# Minibinder mutations against archaeal ribosomal protein eS24

A phenylalanine on a helix of archaeal small ribosomal subunit protein eS24 is the most distinctive residue of the site considered here. A tyrosine sits beside it, and nearby a leucine and an isoleucine occupy a loop flanked by polar strand residues.

Target sequence: MNLEILDVRENNLIGRKEVRFRVLHEGRPTPTIESVKKALSAKLSSPLDSTIVVGLWSESGRPVTNGYARIYPSRKEAEFYEPEHTLRLNLPKEERAKALEELKRIRTERKAARRR

Starting 93-residue minibinder: QERQRLLNRLAPRAFFEGQDTFFRTFPDSGVSPRERRRLLAAAGMRYDPRTGEARGDAAAAVRAFPELMSPRDAQRFLRILLRAQERLEARLQ

Here is the predicted structure of the unmutated complex.
Amino acid sequence: MNLEILDVRENNLIGRKEVRFRVLHEGRPTPTIESVKKALSAKLSSPLDSTIVVGLWSESGRPVTNGYARIYPSRKEAEFYEPEHTLRLNLPKEERAKALEELKRIRTERKAARRR
Amino acid sequence: QERQRLLNRLAPRAFFEGQDTFFRTFPDSGVSPRERRRLLAAAGMRYDPRTGEARGDAAAAVRAFPELMSPRDAQRFLRILLRAQERLEARLQ
Repeated sequence: MNLEILDVRENNLIGRKEVRFRVLHEGRPTPTIESVKKALSAKLSSPLDSTIVVGLWSESGRPVTNGYARIYPSRKEAEFYEPEHTLRLNLPKEERAKALEELKRIRTERKAARRR
Repeated sequence: QERQRLLNRLAPRAFFEGQDTFFRTFPDSGVSPRERRRLLAAAGMRYDPRTGEARGDAAAAVRAFPELMSPRDAQRFLRILLRAQERLEARLQ
């Protein structure tokens, strides 16, 4: 994967790195979040569990995908600061489906409990 | 590098703006004014109302304040802080 770091900002308010990057993928499909996480983690020597891809957006008609990621020192910080939907998007496909099912079950149980 | 320094200088301001908003909005959070002063002092956080300048270890304060809050209030606090930071940074642009 040809991943280029465009900017690294250290956020001194909450202790994370905010990274802008792009992926050049000539002759290949748009990269997945899962593949980008692995490439970023390797390139920046960051823990995979706390390397959070917030978004990817491809340029129309070009083999270029722009990205934004937040890198935390540990998984604990990532879980504290990141919203649930962002963490869910960063799970492998299998785990993401399980997490959605569990979330639906928990919400149903909470609604039932409140109606009592 | 130069942009990074400008953004870093805004973090303490963002903290003071955010905490003022949070405690005004949620006065029953359970963090007393005395506790706030103690936590700010421990992080070296200082605010000069004449210049609007702020200094200190904002990240240390952000780690310390939520420990005295419910999980819900801690999330509200964090959200308010990040919004304050976003607003201040937008003014630089």

All structures and binding effects described here are computed, and none is measured. Mutations are always in the binder, and each variant is made from and compared with the template, the best design up to that point.

## L7->I/Q75->V

The L7->I/Q75->V mutations compromise predicted affinity. In helix 1, I7 only grazes target R9, against which leucine rested, and binder Q4 loses its packing with target E10. In helix 4, valine cannot make the hydrogen bond that Q75 gave the target F80 backbone. Either mutation could be responsible.

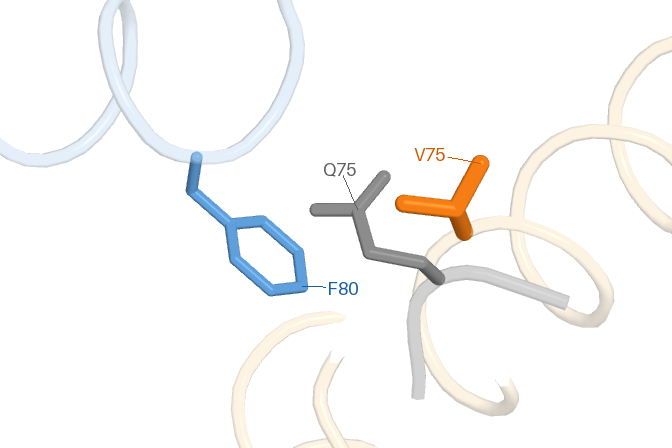
Q75->V near target F80, with the old side chain gray, the new one orange and target residues blue. These views use one predicted model apiece and draw its polar contacts as dashes; the description keeps to bonds found in a majority of the models.

## L82->W

Under L82->W, predicted affinity moves downward. The larger helix 4 side chain keeps target I14 and also reaches target R16 and R70, but binder Q75 loses its hydrogen bond to the target F80 backbone. The bulky ring may disturb the seating of the helix.

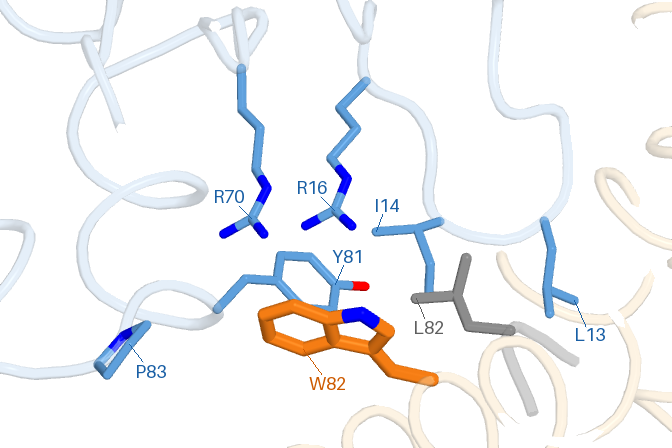
L82->W with target L13, I14, R16, R70, Y81 and P83.

## A58->L/A74->R

Binding-wise, the A58->L/A74->R variant is predicted to be improved, and it becomes the template. In helix 3, L58 merely brushes target N12 and L13, as alanine did. In helix 4, R74 reaches target F80, plausibly because its long side chain can lie along the ring. Binder R63 and E67 also meet F80, and binder L81 meets target L13, while binder V62 and Q75 lose their contacts. Neither mutation can be credited alone.

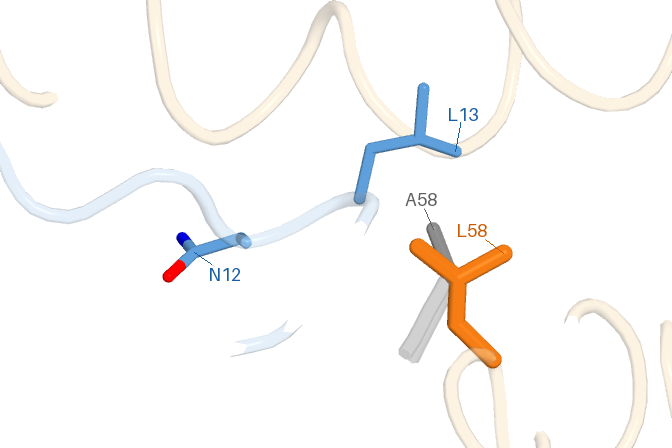
A58->L beside target N12 and L13.

## F15->M

For the F15->M variant, predicted affinity holds steady. The flexible methionine in helix 1 settles against target L13, which phenylalanine hardly reaches in this template. The closer contact brings no clear gain, and F15 stays.

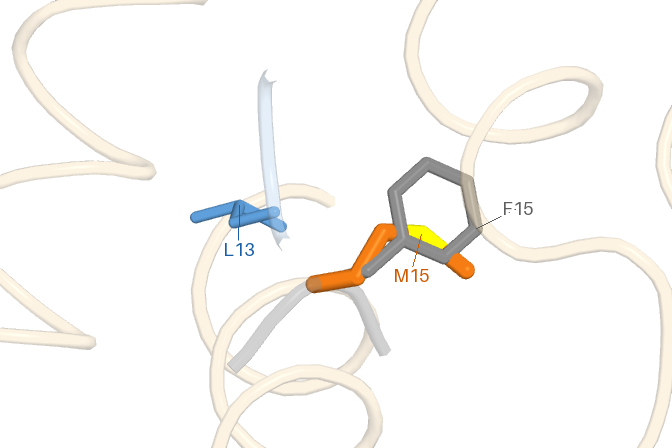
F15->M beside target L13.

## R74->Y

The R74->Y variant is predicted to bind far less tightly than the template. Tyrosine still touches target F80 and adds a hydrogen bond to its backbone, but binder E67 loses F80 and binder L81 loses target L13. The rigid ring may fit the surrounding interface less well than flexible arginine.

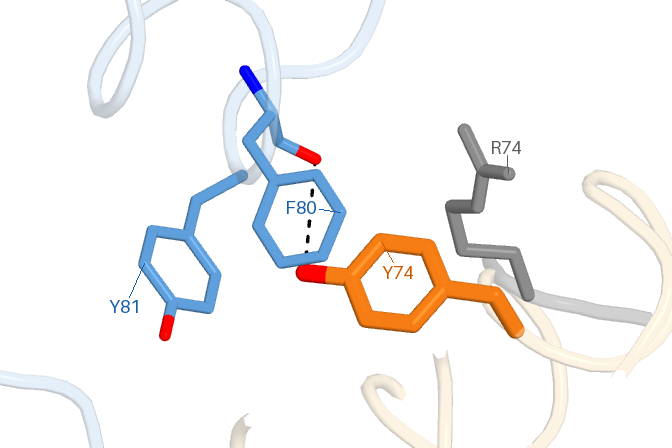
R74->Y with target F80 and Y81.

## N8->Q/L81->Y

N8->Q/L81->Y is predicted to strongly disfavor complex formation. In the template, N8 in helix 1 hydrogen-bonds to target N12, and L81 in helix 4 lies against target L13. Both replacements are larger and might crowd this loop, but the variant cannot be placed reliably on the target, so the cause is uncertain.

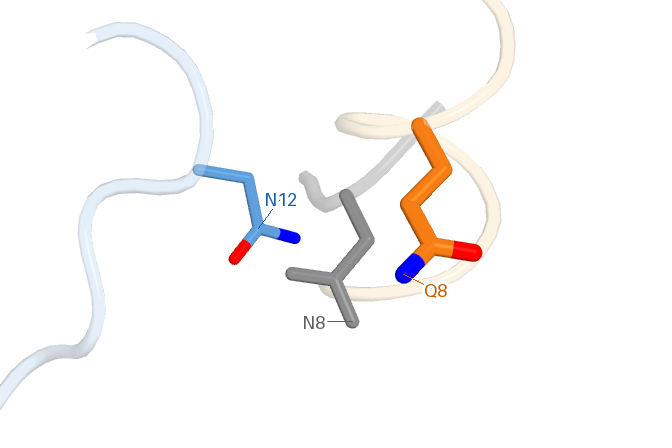
N8->Q near target N12, with the variant laid onto the earlier design's pose.

## L58->I

The L58->I mutation compromises predicted affinity. Isoleucine makes fuller contact with target L13 than leucine does, so the contacts do not explain the decline. Its branch near the backbone may suit helix 3 less well.

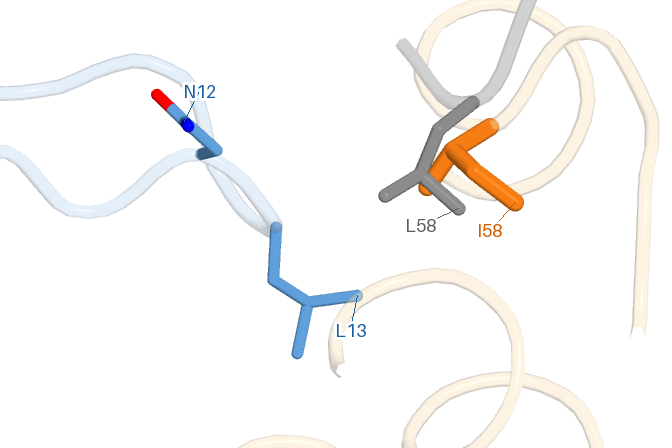
L58->I beside target N12 and L13.

## A59->F/P66->M

Under A59->F/P66->M, predicted affinity moves upward, and both helix 3 mutations enter the template. Where alanine had no lasting contact, F59 spreads across target N12, L13, I14 and G15. M66 keeps proline's contact with target F80 and extends to target Y81. Binder L78 gains target I14, while binder L81 and L82 loosen their hold on the loop. Broader nonpolar coverage of both the loop and the aromatic pair probably explains the gain.

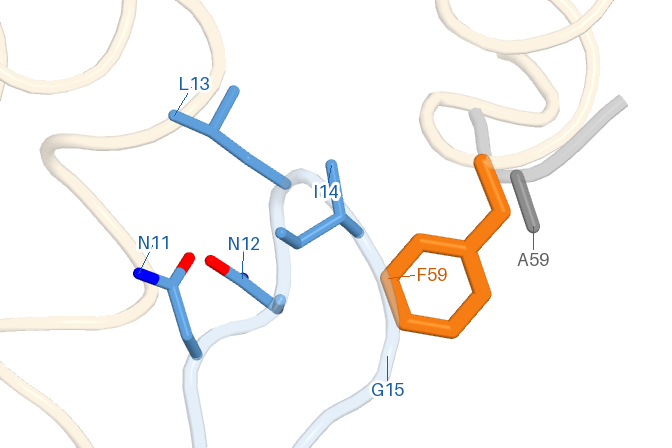
A59->F along target N11, N12, L13, I14 and G15.

## R63->L

Binding-wise, the R63->L variant is predicted to be impaired. R63 in helix 3 leans on target F80, whereas leucine finds no stable partner and the binder docks differently. This position may need arginine's reach or charge more than extra hydrophobicity.

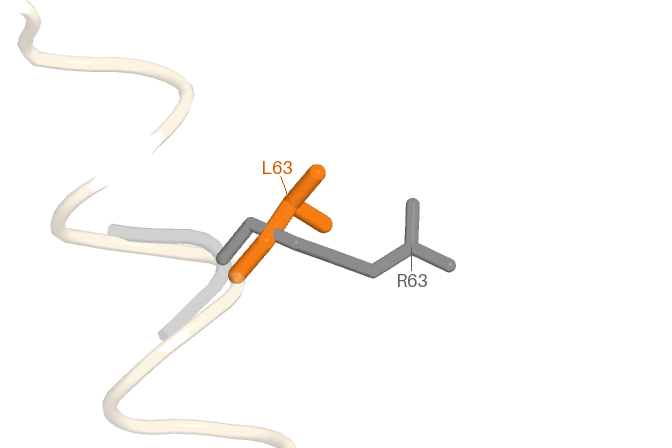
R63->L, with the old binder laid onto the new pose and no target residue close enough to draw.

## L82->Q/E89->Q

For the L82->Q/E89->Q variant, predicted affinity declines. In the template, L82 skims target N11, L13 and R16, and E89, farther along helix 4, forms a salt bridge with target R9. Neither glutamine engages the target, and the pose changes. The lost charge pair is a plausible cause, though it is not tested separately.

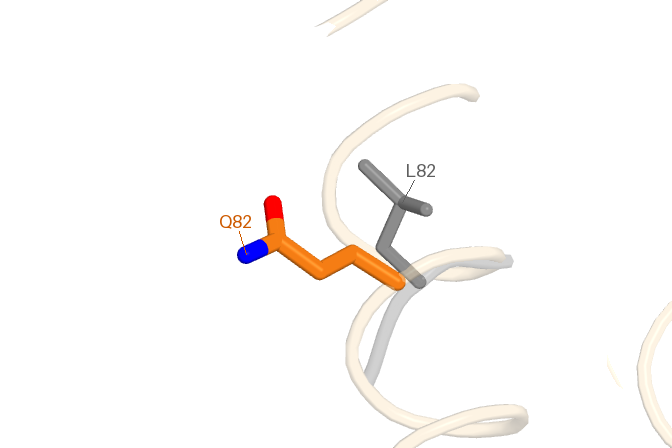
L82->Q, with the old binder laid onto the new pose and no target residue within drawing range.

## R74->V

The complex with the R74->V variant is modelled as less tight than that with the template. Valine appears too short to reach target F80, and binder F59 also loses target I14. Together with the tyrosine result, this suggests that position 74 prefers a side chain that is both long and flexible.

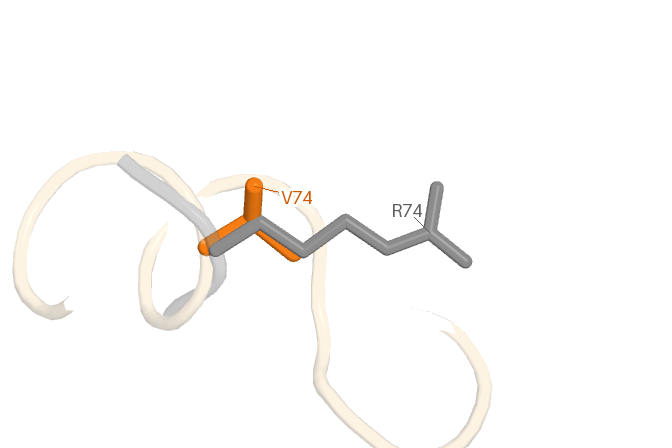
R74->V, with the old binder laid onto the new pose and no target residue near enough to show.

## R74->A/Q85->Y

R74->A/Q85->Y is predicted to strongly disfavor complex formation. Alanine gives up the contact with target F80. Tyrosine keeps neither the hydrogen bond from Q85 to target N11 nor its packing against target L13. Helix 4 thus loses its hold on both patches, and the binder sits differently.

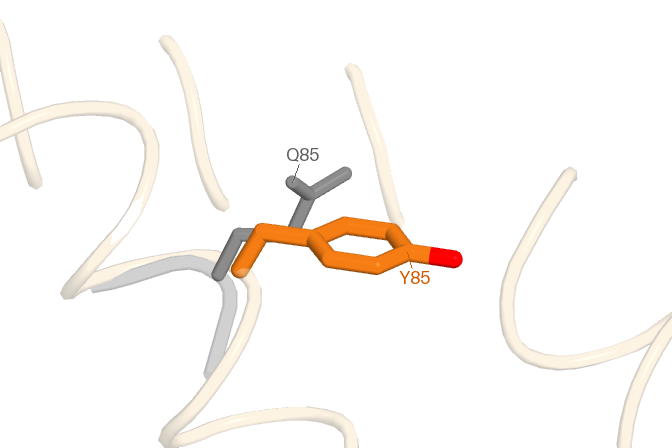
Q85->Y, with the old binder laid onto the new pose and no target residue close enough to draw.

## F59->K/M66->I

The F59->K/M66->I mutations compromise predicted affinity. Of the target loop that phenylalanine covered, K59 touches only G15, and binder L78 loses target I14. I66 still meets target F80 and Y81. The contacts point to a charged chain being a poor substitute for the ring at 59, although isoleucine may contribute.

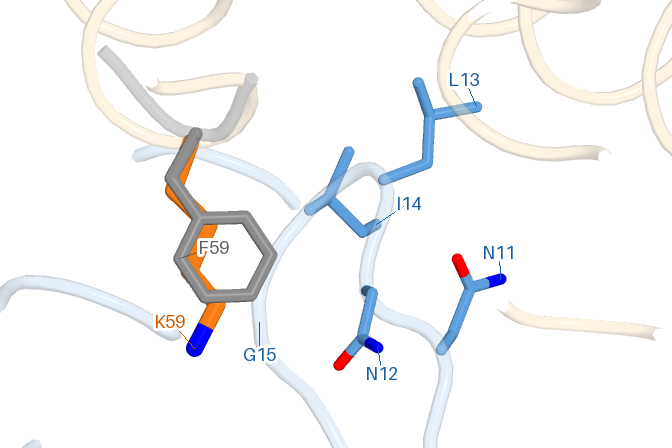
F59->K along target N11, N12, L13, I14 and G15.

## Q85->M

Under Q85->M, predicted affinity moves downward. Methionine is similar in length to glutamine but lacks the amide that bonds to target N11. The contact with target L13 also disappears as the pose changes, suggesting that this polar link helps to position helix 4.

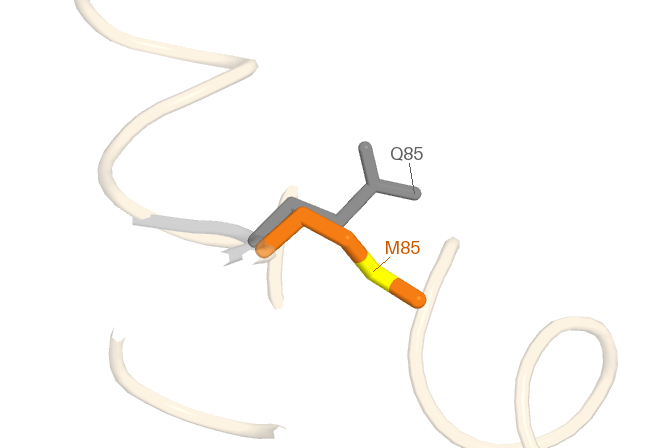
Q85->M, with the old binder laid onto the new pose and no target residue within drawing range.

## L81->V

Binding-wise, the L81->V variant is predicted to be improved, and it becomes the template. Valine nestles against target L13, which leucine only grazes by this stage. The smaller side chain may let helix 4 fit more closely against the loop.

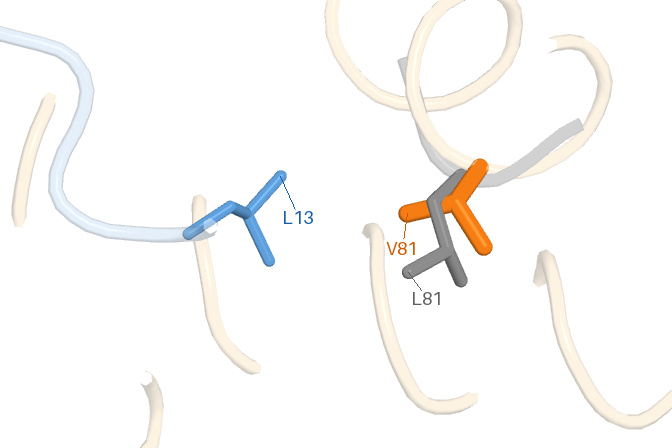
L81->V beside target L13.

## R3->E

For the R3->E variant, predicted affinity declines sharply. In the template, R3 in helix 1 forms a salt bridge with target D7. Glutamate has no persistent contact and the binder takes another pose, consistent with attraction turning into repulsion.

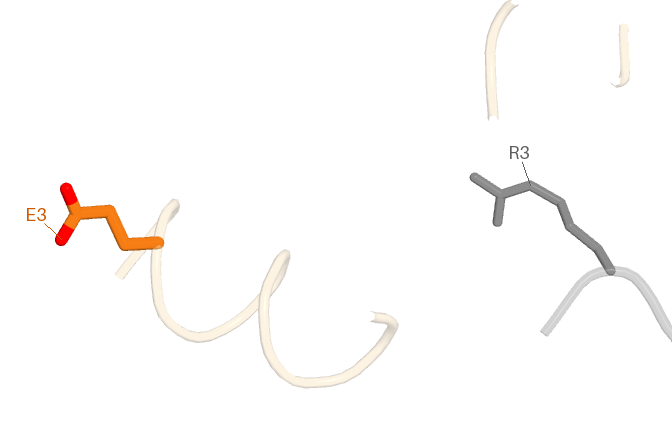
R3->E, with the old binder laid onto the new pose and no target residue near enough to show.

## Q4->Y

The Q4->Y variant is predicted to bind less tightly than the template. Q4 lies against target E10 and hydrogen-bonds to its backbone. Tyrosine instead bonds to target D7 and rests on target D7 and R9. Binder N8 gains hydrogen bonds to target R9 and the E10 backbone, while binder L7 loses R9. The new bonds apparently do not compensate for the original arrangement along this strand.

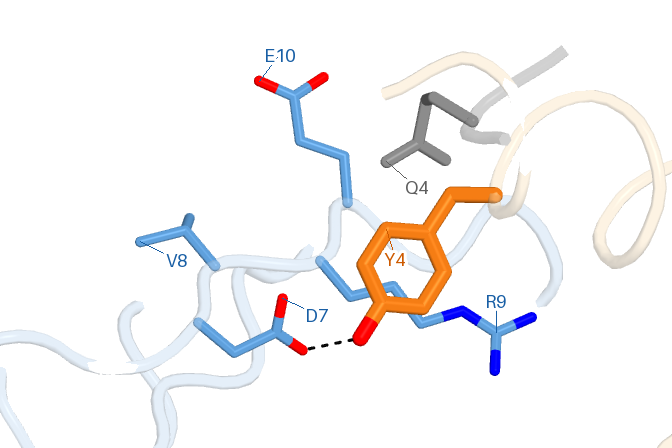
Q4->Y with target D7, V8, R9 and E10.

## The resulting design and the preferences of the site

The best design carries A58->L/A59->F/P66->M/A74->R/L81->V. Its interface is modelled with confidence, and its predicted binding is far better than that of the starting design.

Final sequence: QERQRLLNRLAPRAFFEGQDTFFRTFPDSGVSPRERRRLLAAAGMRYDPRTGEARGDLFAAVRAFMELMSPRDRQRFLRIVLRAQERLEARLQ

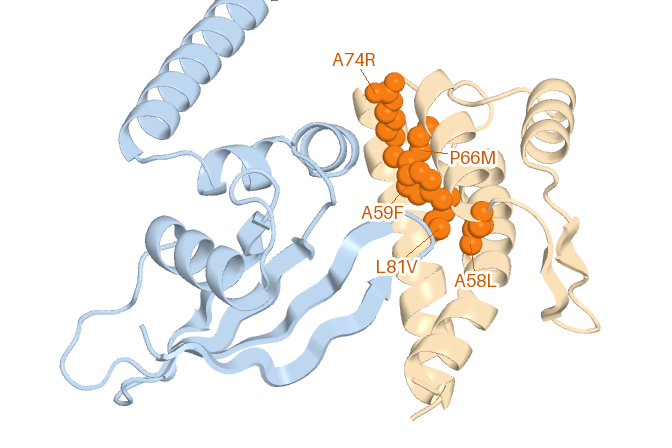
The whole final complex, with the target pale blue, the binder pale orange and side chains that differ from the start as orange spheres.

The predictions favor nonpolar coverage of the target's L13 and I14 loop, supplied by binder A11, L58, F59, L78 and V81. A broad ring appears to suit position 59, and a compact side chain suits 81. Around target F80 and Y81, they favor long, flexible side chains such as binder R63, M66, E67 and R74. In the final model, R63 also pairs with target E77, and binder Q75 bonds to the target Y81 backbone.

Along the polar stretch, the predictions favor keeping complementary charges and amides: binder R3 for target D7, binder E89 for target R9, binder Q4 for the target E10 backbone and binder Q85 for target N11.

They disfavor reversing the charge at binder position 3, shortening the arginines at 63 and 74, removing the amide at 85 and placing aromatic rings at 4, 74 or 82. An added contact or hydrogen bond is no guarantee of better predicted binding, particularly when neighboring contacts are lost.